A nanobody against an archaeal DUF1320 protein

The surface covered by this binder is mostly helical, with aliphatic and aromatic side chains lying among acidic residues and arginines. It belongs to a DUF1320 domain-containing protein from a Nitrososphaeria archaeon, and the binder is a nanobody of 113 residues. All structures and binding outcomes described here were computed, not measured.

Target sequence: MYGSVEEVKVRLGMDVNDPTHDRTIVSFIEEADALIDAVLEANGIRTPLEDPPGRVRKLSSTIASLLFVAWRSQRRDDVVTYLRSVREELRAFAEDLRSRAGIELTGETD

Starting nanobody: DVQLVESGGGLVQPGGSLRLSCAASESISIFAVMAWYRQGPGEQRELVAVIAPFDFTDYADSVKGRFTISRDNAKNMVYLLMSNLRPEDTAVYYCNRYKGRPWGQGTQVTVSS

Computed backbone of the complex, before any changes:
Amino acid sequence: MYGSVEEVKVRLGMDVNDPTHDRTIVSFIEEADALIDAVLEANGIRTPLEDPPGRVRKLSSTIASLLFVAWRSQRRDDVVTYLRSVREELRAFAEDLRSRAGIELTGETD
Amino acid sequence: DVQLVESGGGLVQPGGSLRLSCAASESISIFAVMAWYRQGPGEQRELVAVIAPFDFTDYADSVKGRFTISRDNAKNMVYLLMSNLRPEDTAVYYCNRYKGRPWGQGTQVTVSS
């Protein structure tokens, strides 16, 4: 899991020690991670990421939080707009990773 | 386990179109991430299209602008509309939940003159 149940609860204003929604939150983190991994794979990156950077971990928890809210309240407009920005951010991240991998494959030193 | 059955493949000329279908044996969550994959002869299976909640979609660079993924949750269906087909699109196409198992038998698409 890239995201965390604790971070999702904090974003949703929930008591971190209240387990009532834990399984539902885990389910949405799994769907958030599936979305992230699918975009990365479409852009040439192998998944899952072994050591996901903080920006990816934060994206997972943010997406999961928005999916949870959409599930409860059926608000769609904010989620769609955010997911478009997530796609662009992940495409840029994938391009950055491909550039670094290409440099490493050519034998260049850091 | 949800069973997924791919269909709609066939032999088509370069520049042609096909619509692949993926029938699920039971309801698919509207929050599920669904994907089409393909595997050419001697190649690794690669992701070609993804559909995520609220009809968010993304595509491999090799198929952008030519393929369209969609779904109809009421019918438990996922589709891949393929246009302007090229010989390099020749593969067995698989539908699944993203990183789901097991894989179905797939549907063969052959693009040849």
């Amino acid at each position: 899991m890239y995201g965390s149940v604790e971070e999702v609860k904090v974003r949703l204003g929930m008591d971190v020690n209240d387990p009532t929604h834990d399984r539902t939150i885990v389910s949405f983190i799994e769907e958030a991670d599936a979305l992230i991994d699918a975009v990365l794979e479409a852009n040439g990156i192998r998944t899952p990421l072994e050591d996901p950077p903080g920006r990816v971990r934060k994206l997972s928890s943010t997406i999961a939080s928005l999916l949870f809210v959409a599930w409860r309240s059926q608000r769609r407009d904010d989620v769609v707009t955010y997911l478009r920005s997530v796609r662009e951010e992940l495409r840029a991240f994938a391009e950055d990773l491909r550039s670094r991998a290409g440099i490493e494959l050519t034998g260049e030193t850091d | 386990d949800v069973q997924l059955v791919e269909s709609g493949g066939g032999l088509v000329q370069p520049g042609g179109s096909l619509r692949l279908s993926c029938a699920a044996s039971e309801s698919i969550s509207i929050f599920a991430v669904m994907a089409w994959y393909r595997q050419g002869p001697g190649e690794q299976r690669e992701l070609v299209a993804v559909i995520a909640p609220f009809d968010f979609t993304d595509y491999a660079d090799s198929v952008k602008g030519r393929f369209t993924i969609s779904r109809d949750n009421a019918k438990n269906m996922v589709y891949l509309l393929m246009s302007n087909l090229r010989p390099e699109d020749t593969a067995v196409y698989y539908c699944n939940r993203y990183k789901g198992r097991p894989w179905g038998q797939g549907t063969q698409v052959t693009v040849s003159s």

Residues are numbered sequentially along each chain, not by an antibody convention. Each candidate carried one swap in the best design so far, and the swap was kept only if it improved the prediction.

1. The first candidate examined K99R, in the binder's CDR3. Predicted binding was enhanced, and the swap was kept. Lys99 had formed a salt bridge with target Asp37 and a hydrogen bond to target Thr47, whereas Arg99 retained only the salt bridge. A guanidinium group can pair well with a carboxylate, but the contacts alone did not explain the gain.

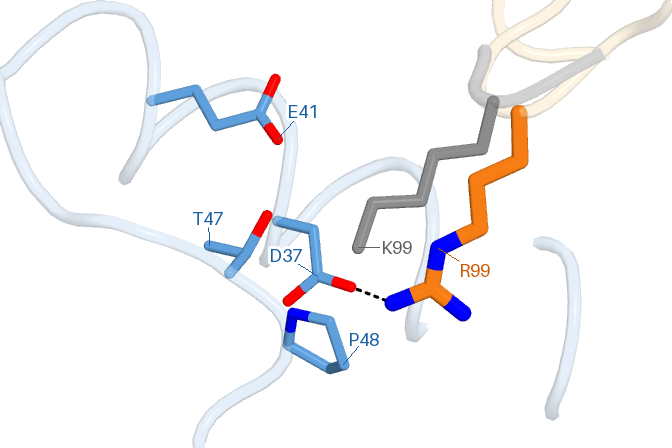
The K99R swap, with the old side chain in gray, the new one in orange and target Asp37, Glu41, Thr47 and Pro48 in blue. Each close-up shows one of several predicted models, with close polar atoms joined by dashes; the description keeps to bonds found in a majority of the models.

2. When F54I was put into CDR2, predicted affinity fell. Phe54 had rested against target Ala70, Arg76, Val79 and Val80, while Ile54 found no lasting partner. Elsewhere, binder Arg97 and Arg99 gained salt bridges to target Glu31 and Glu41, and binder Tyr98 lost its hydrogen bond to target Thr47. The shorter, branched side chain probably could not reach the largely nonpolar patch that the ring had covered.

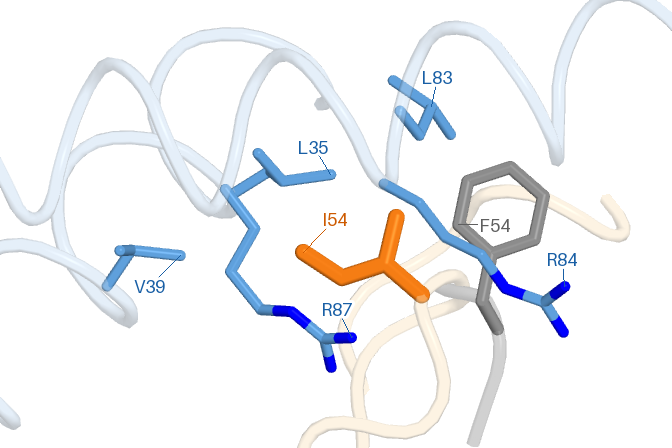
F54I, with the old binder laid onto the new pose, and target Leu35, Val39, Leu83, Arg84 and Arg87.

3. The effect of A32G, in CDR1, was to reduce modelled binding relative to the best design so far. Alanine and glycine both merely grazed target Glu31, so the contacts offered no explanation. Glycine may have made the loop more flexible and costlier to hold in place.

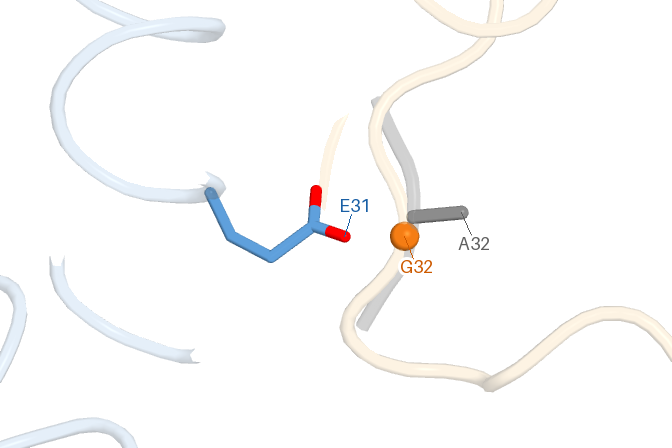
A32G beside target Glu31.

4. For R99I, the model returned essentially unaltered binding, and arginine stayed. The salt bridge to target Asp37 disappeared, and Ile99 only brushed target Glu30 and Ala34. Binder Arg97 meanwhile paired with target Glu31, which may have offset the loss.

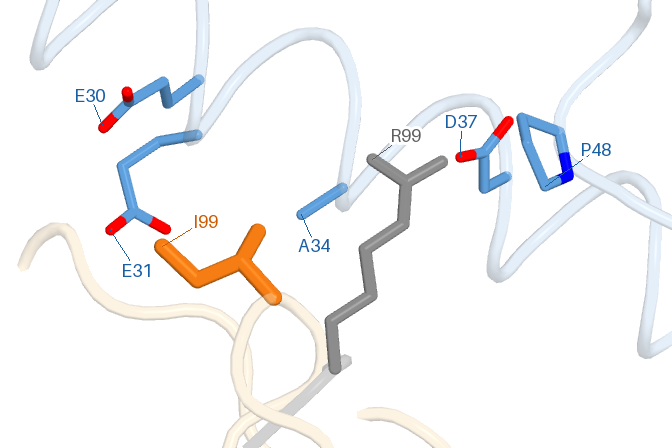
R99I with target Glu30, Glu31, Ala34, Asp37 and Pro48.

5. The A32S candidate was built from the best design so far and was predicted to be neither stronger nor weaker. Like alanine, Ser32 lay at the fringe of target Glu31, and its hydroxyl gained no hydrogen bond to the target. Binder Phe56 shifted from target Val39 to Arg84, and binder Tyr98 lost touch with target Ala38, with no evident net effect.

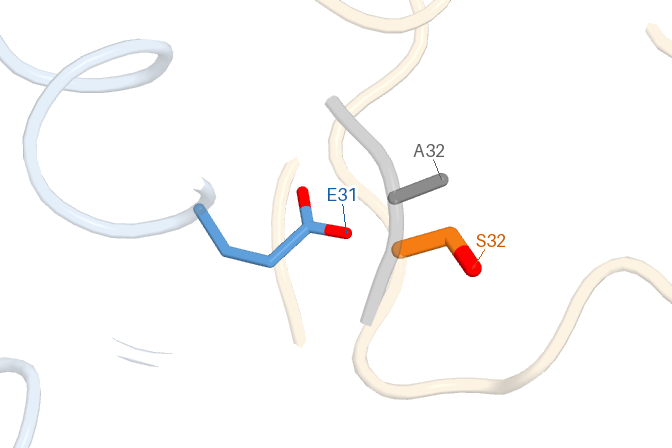
A32S beside target Glu31.

6. Engineered into CDR2, F56I greatly tightened predicted binding and was carried forward. Phe56 had lain against target Leu35, Val39, Leu83 and Arg87. Ile56 kept Leu83 and Arg87, left the others and added Arg84. Binder Phe54 now reached target Leu83, and binder Asp58 met target Ala42 and hydrogen-bonded to Asn43, although the backbone of binder Val33 lost its bond to target Glu31. The smaller hydrophobic side chain seemingly let the whole loop settle more favorably on the helices.

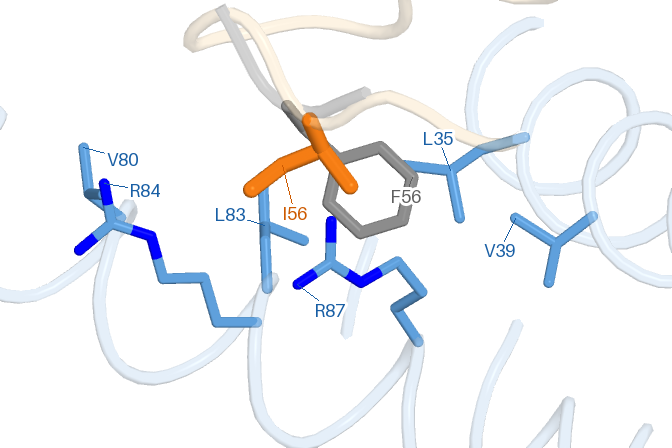
F56I among target Leu35, Val39, Val80, Leu83, Arg84 and Arg87.

7. The next candidate examined A32L. Computed binding was unaffected, and alanine was retained. Leucine made fuller contact with target Glu31 than alanine had, but laying a nonpolar group against a charged residue probably offered little reward.

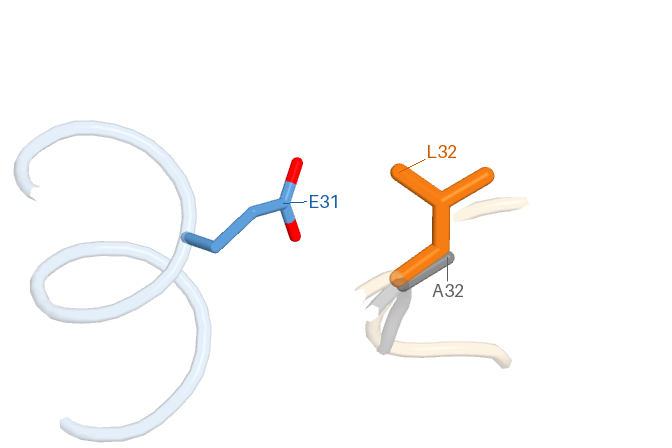
A32L beside target Glu31.

8. When D58W was put into CDR2, predicted affinity fell sharply. Asp58 had touched target Ala42, hydrogen-bonded to Asn43 and formed a salt bridge with Arg91. Trp58 lay instead against target Leu35, Val39, Leu83 and Arg87. Binder Ala52 and Ile56 lost their contacts with target Leu35 and Arg84, respectively, and the backbone of binder Thr57 lost its hydrogen bond to target Arg87. The new hydrophobic contact apparently could not repay the missing polar bonds and displaced neighbors.

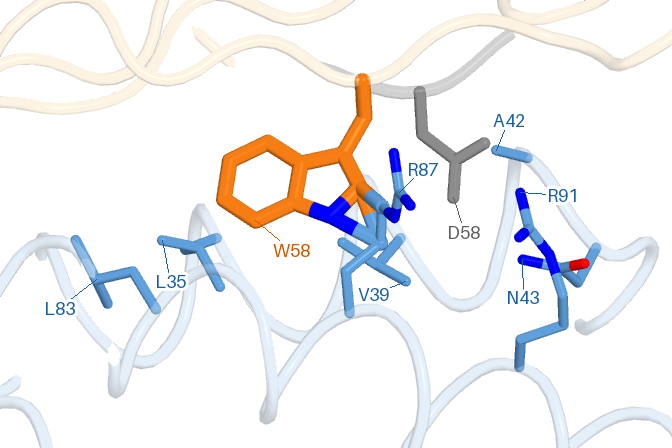
D58W with target Leu35, Val39, Ala42, Asn43, Leu83, Arg87 and Arg91.

9. What F31V, in CDR1, did to modelled binding was to reduce it severely. Phe31 had spanned target Phe28, Leu67, Ala70 and Trp71, whereas Val31 reached only Phe28 and Glu31. Valine was presumably too short to cover this aromatic and aliphatic patch.

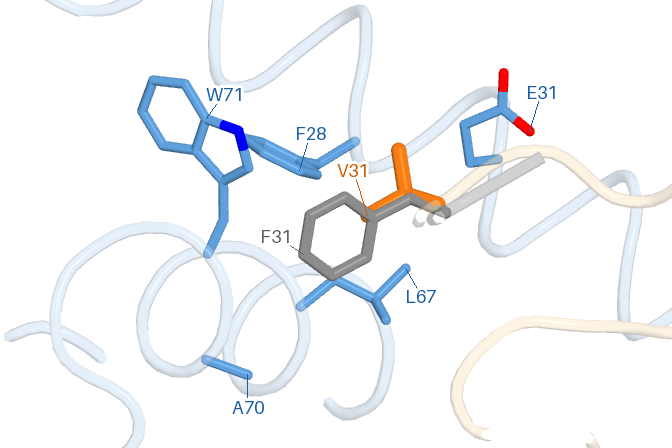
F31V with target Phe28, Glu31, Leu67, Ala70 and Trp71.

10. The prediction for F31W was about the same binding, so phenylalanine stayed. Trp31 covered the same target residues, Phe28, Leu67, Ala70 and Trp71. The patch appeared to have room for a larger ring system but offered it no new partner.

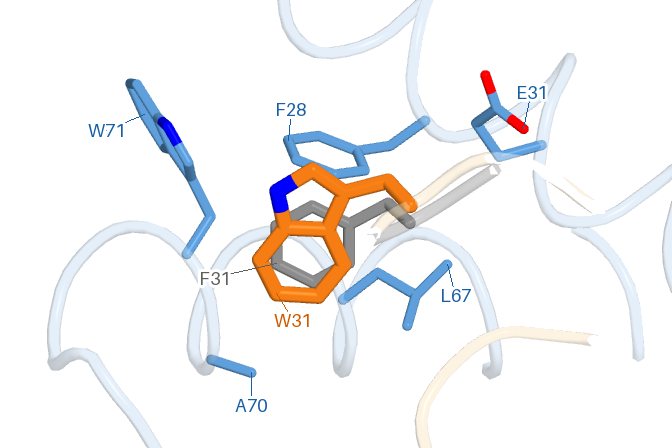
F31W with target Phe28, Glu31, Leu67, Ala70 and Trp71.

11. The R99W candidate, built from the best design so far, was the weaker predicted binder. By this stage Arg99 paired with target Asp37 and also lay against target Thr47, hydrogen-bonding to its side chain and backbone. Trp99 exchanged all this for contact with target Glu41, while binder Val33 regained its backbone bond to target Glu31. Since isoleucine had earlier given up the salt bridge without penalty, the bulky indole may itself have suited this polar site poorly.

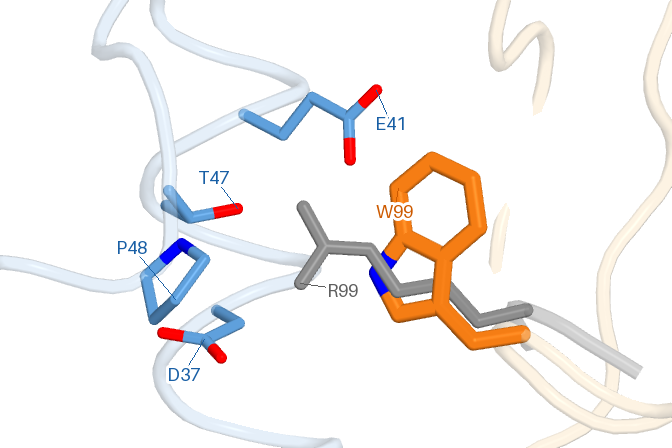
R99W with target Asp37, Glu41, Thr47 and Pro48.

12. Introduced into CDR3, Y98I loosened computed binding. Tyr98 had stretched along target Ala34, Asp37, Ala38 and Glu41, hydrogen-bonding to Glu41, Thr47 and the backbone of Asp37. Ile98 kept only the alanine contacts, and other binder residues both gained and lost partners. Tyrosine probably fitted because it combines a ring to cover the helix with a hydroxyl for the polar groups alongside.

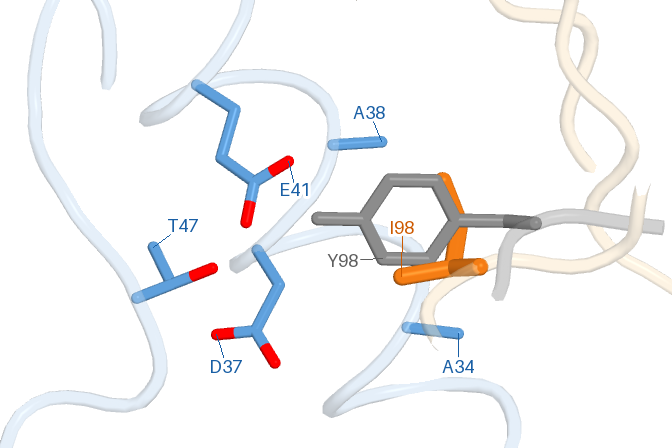
Y98I with target Ala34, Asp37, Ala38, Glu41 and Thr47.

13. This candidate examined R99K, a return to the starting residue. Predicted binding was essentially unaffected, and arginine remained. Lys99 kept the hydrogen bonds to target Thr47 but lacked the salt bridge to Asp37, again suggesting that this bridge was dispensable. The earlier advantage of arginine did not reappear in a design carrying Ile56.

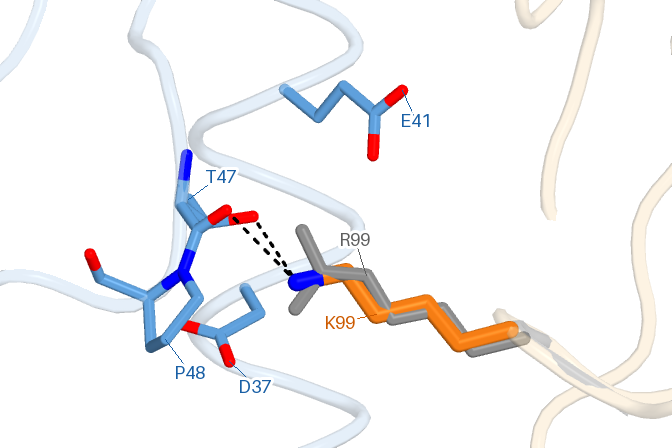
R99K with target Asp37, Glu41, Thr47 and Pro48.

14. When F31Y was put into the binder, predicted affinity held, and the swap was not kept. Tyr31 stayed against target Phe28, Leu67 and Trp71, lost Ala70 and added a hydrogen bond to the Trp71 backbone. The new bond may only have repaid the cost of taking the hydroxyl out of water.

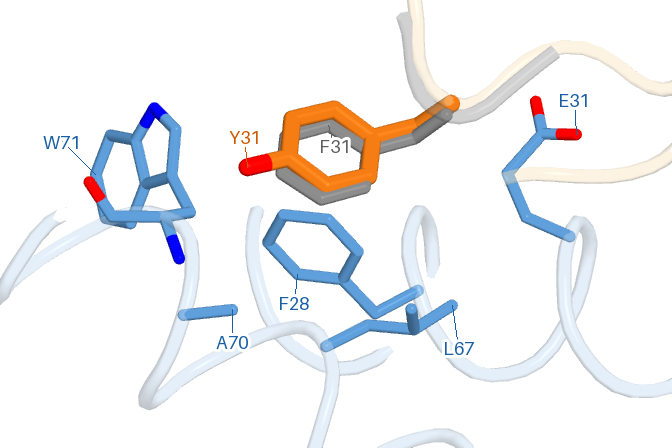
F31Y with target Phe28, Glu31, Leu67, Ala70 and Trp71.

15. Relative to the best design so far, F31M reduced modelled binding. Met31 reached target Phe28 and Trp71 but no longer Leu67 or Ala70, and binder framework residue Lys64 lost a hydrogen bond to target Asn43. Taken with the other swaps here, this suggested that the patch needed the breadth of a ring as well as hydrophobicity.

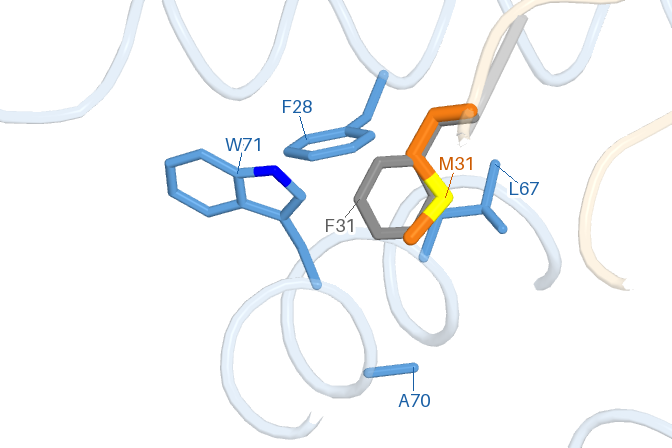
F31M with target Phe28, Leu67, Ala70 and Trp71.

16. For D58G, the model returned greatly impaired binding. The nanobody could not be placed reliably on the target, so no new contacts could be read. Glycine removed the carboxylate that had engaged target Asn43 and Arg91. That loss, shared with the tryptophan candidate, was a plausible cause, perhaps compounded by a looser backbone.

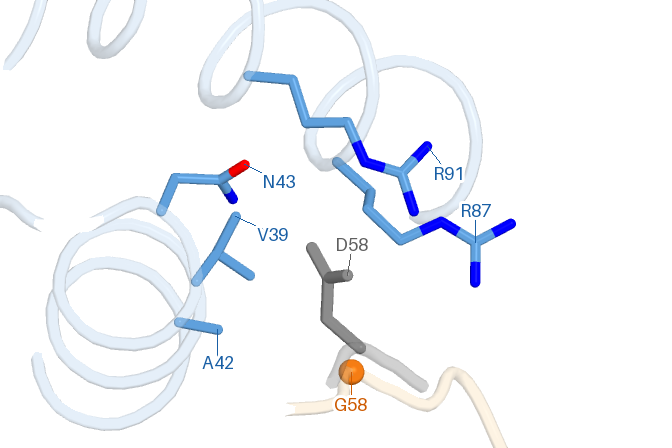
D58G with target Val39, Ala42, Asn43, Arg87 and Arg91.

The best design overall was candidate 6, which carried K99R and F56I. It was predicted to bind far better than the starting nanobody, and its interface was modelled with confidence.

Final nanobody: DVQLVESGGGLVQPGGSLRLSCAASESISIFAVMAWYRQGPGEQRELVAVIAPFDITDYADSVKGRFTISRDNAKNMVYLLMSNLRPEDTAVYYCNRYRGRPWGQGTQVTVSS

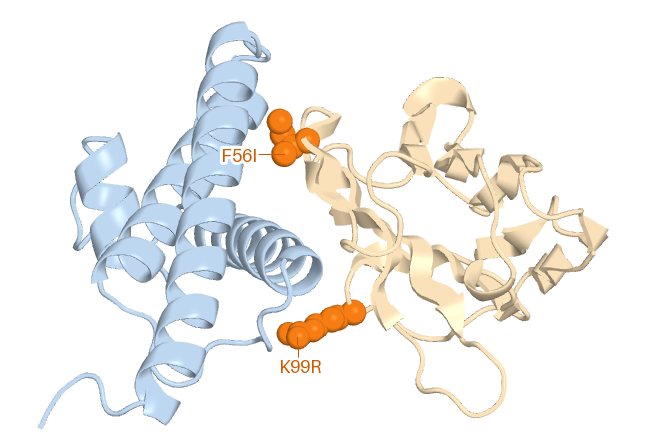
The final complex, with the target in pale blue, the binder in pale orange and the side chains changed by K99R and F56I as orange spheres.

On this target, the predictions favored an interface carried by binder positions 31, 54, 56, 58 and 98. Position 31 called for an aromatic ring against the patch around target Phe28 and Trp71, with phenylalanine, tyrosine and tryptophan serving about equally. Phenylalanine was preferred to isoleucine at 54, beside target Val79 and Val80, while the reverse held strongly at 56, beside target Leu83 and Arg87. The favored polar anchors were aspartate at 58, facing target Asn43 and Arg91, and tyrosine at 98, facing target Glu41 and Thr47.

Other binder positions were more tolerant. Position 99 accepted arginine, isoleucine or lysine, although arginine beat lysine in the starting design, and position 32 accepted alanine, serine or leucine. The predictions argued against glycine at 32 or 58, tryptophan at 58 or 99, and giving up the ring at 31, 54 or 98.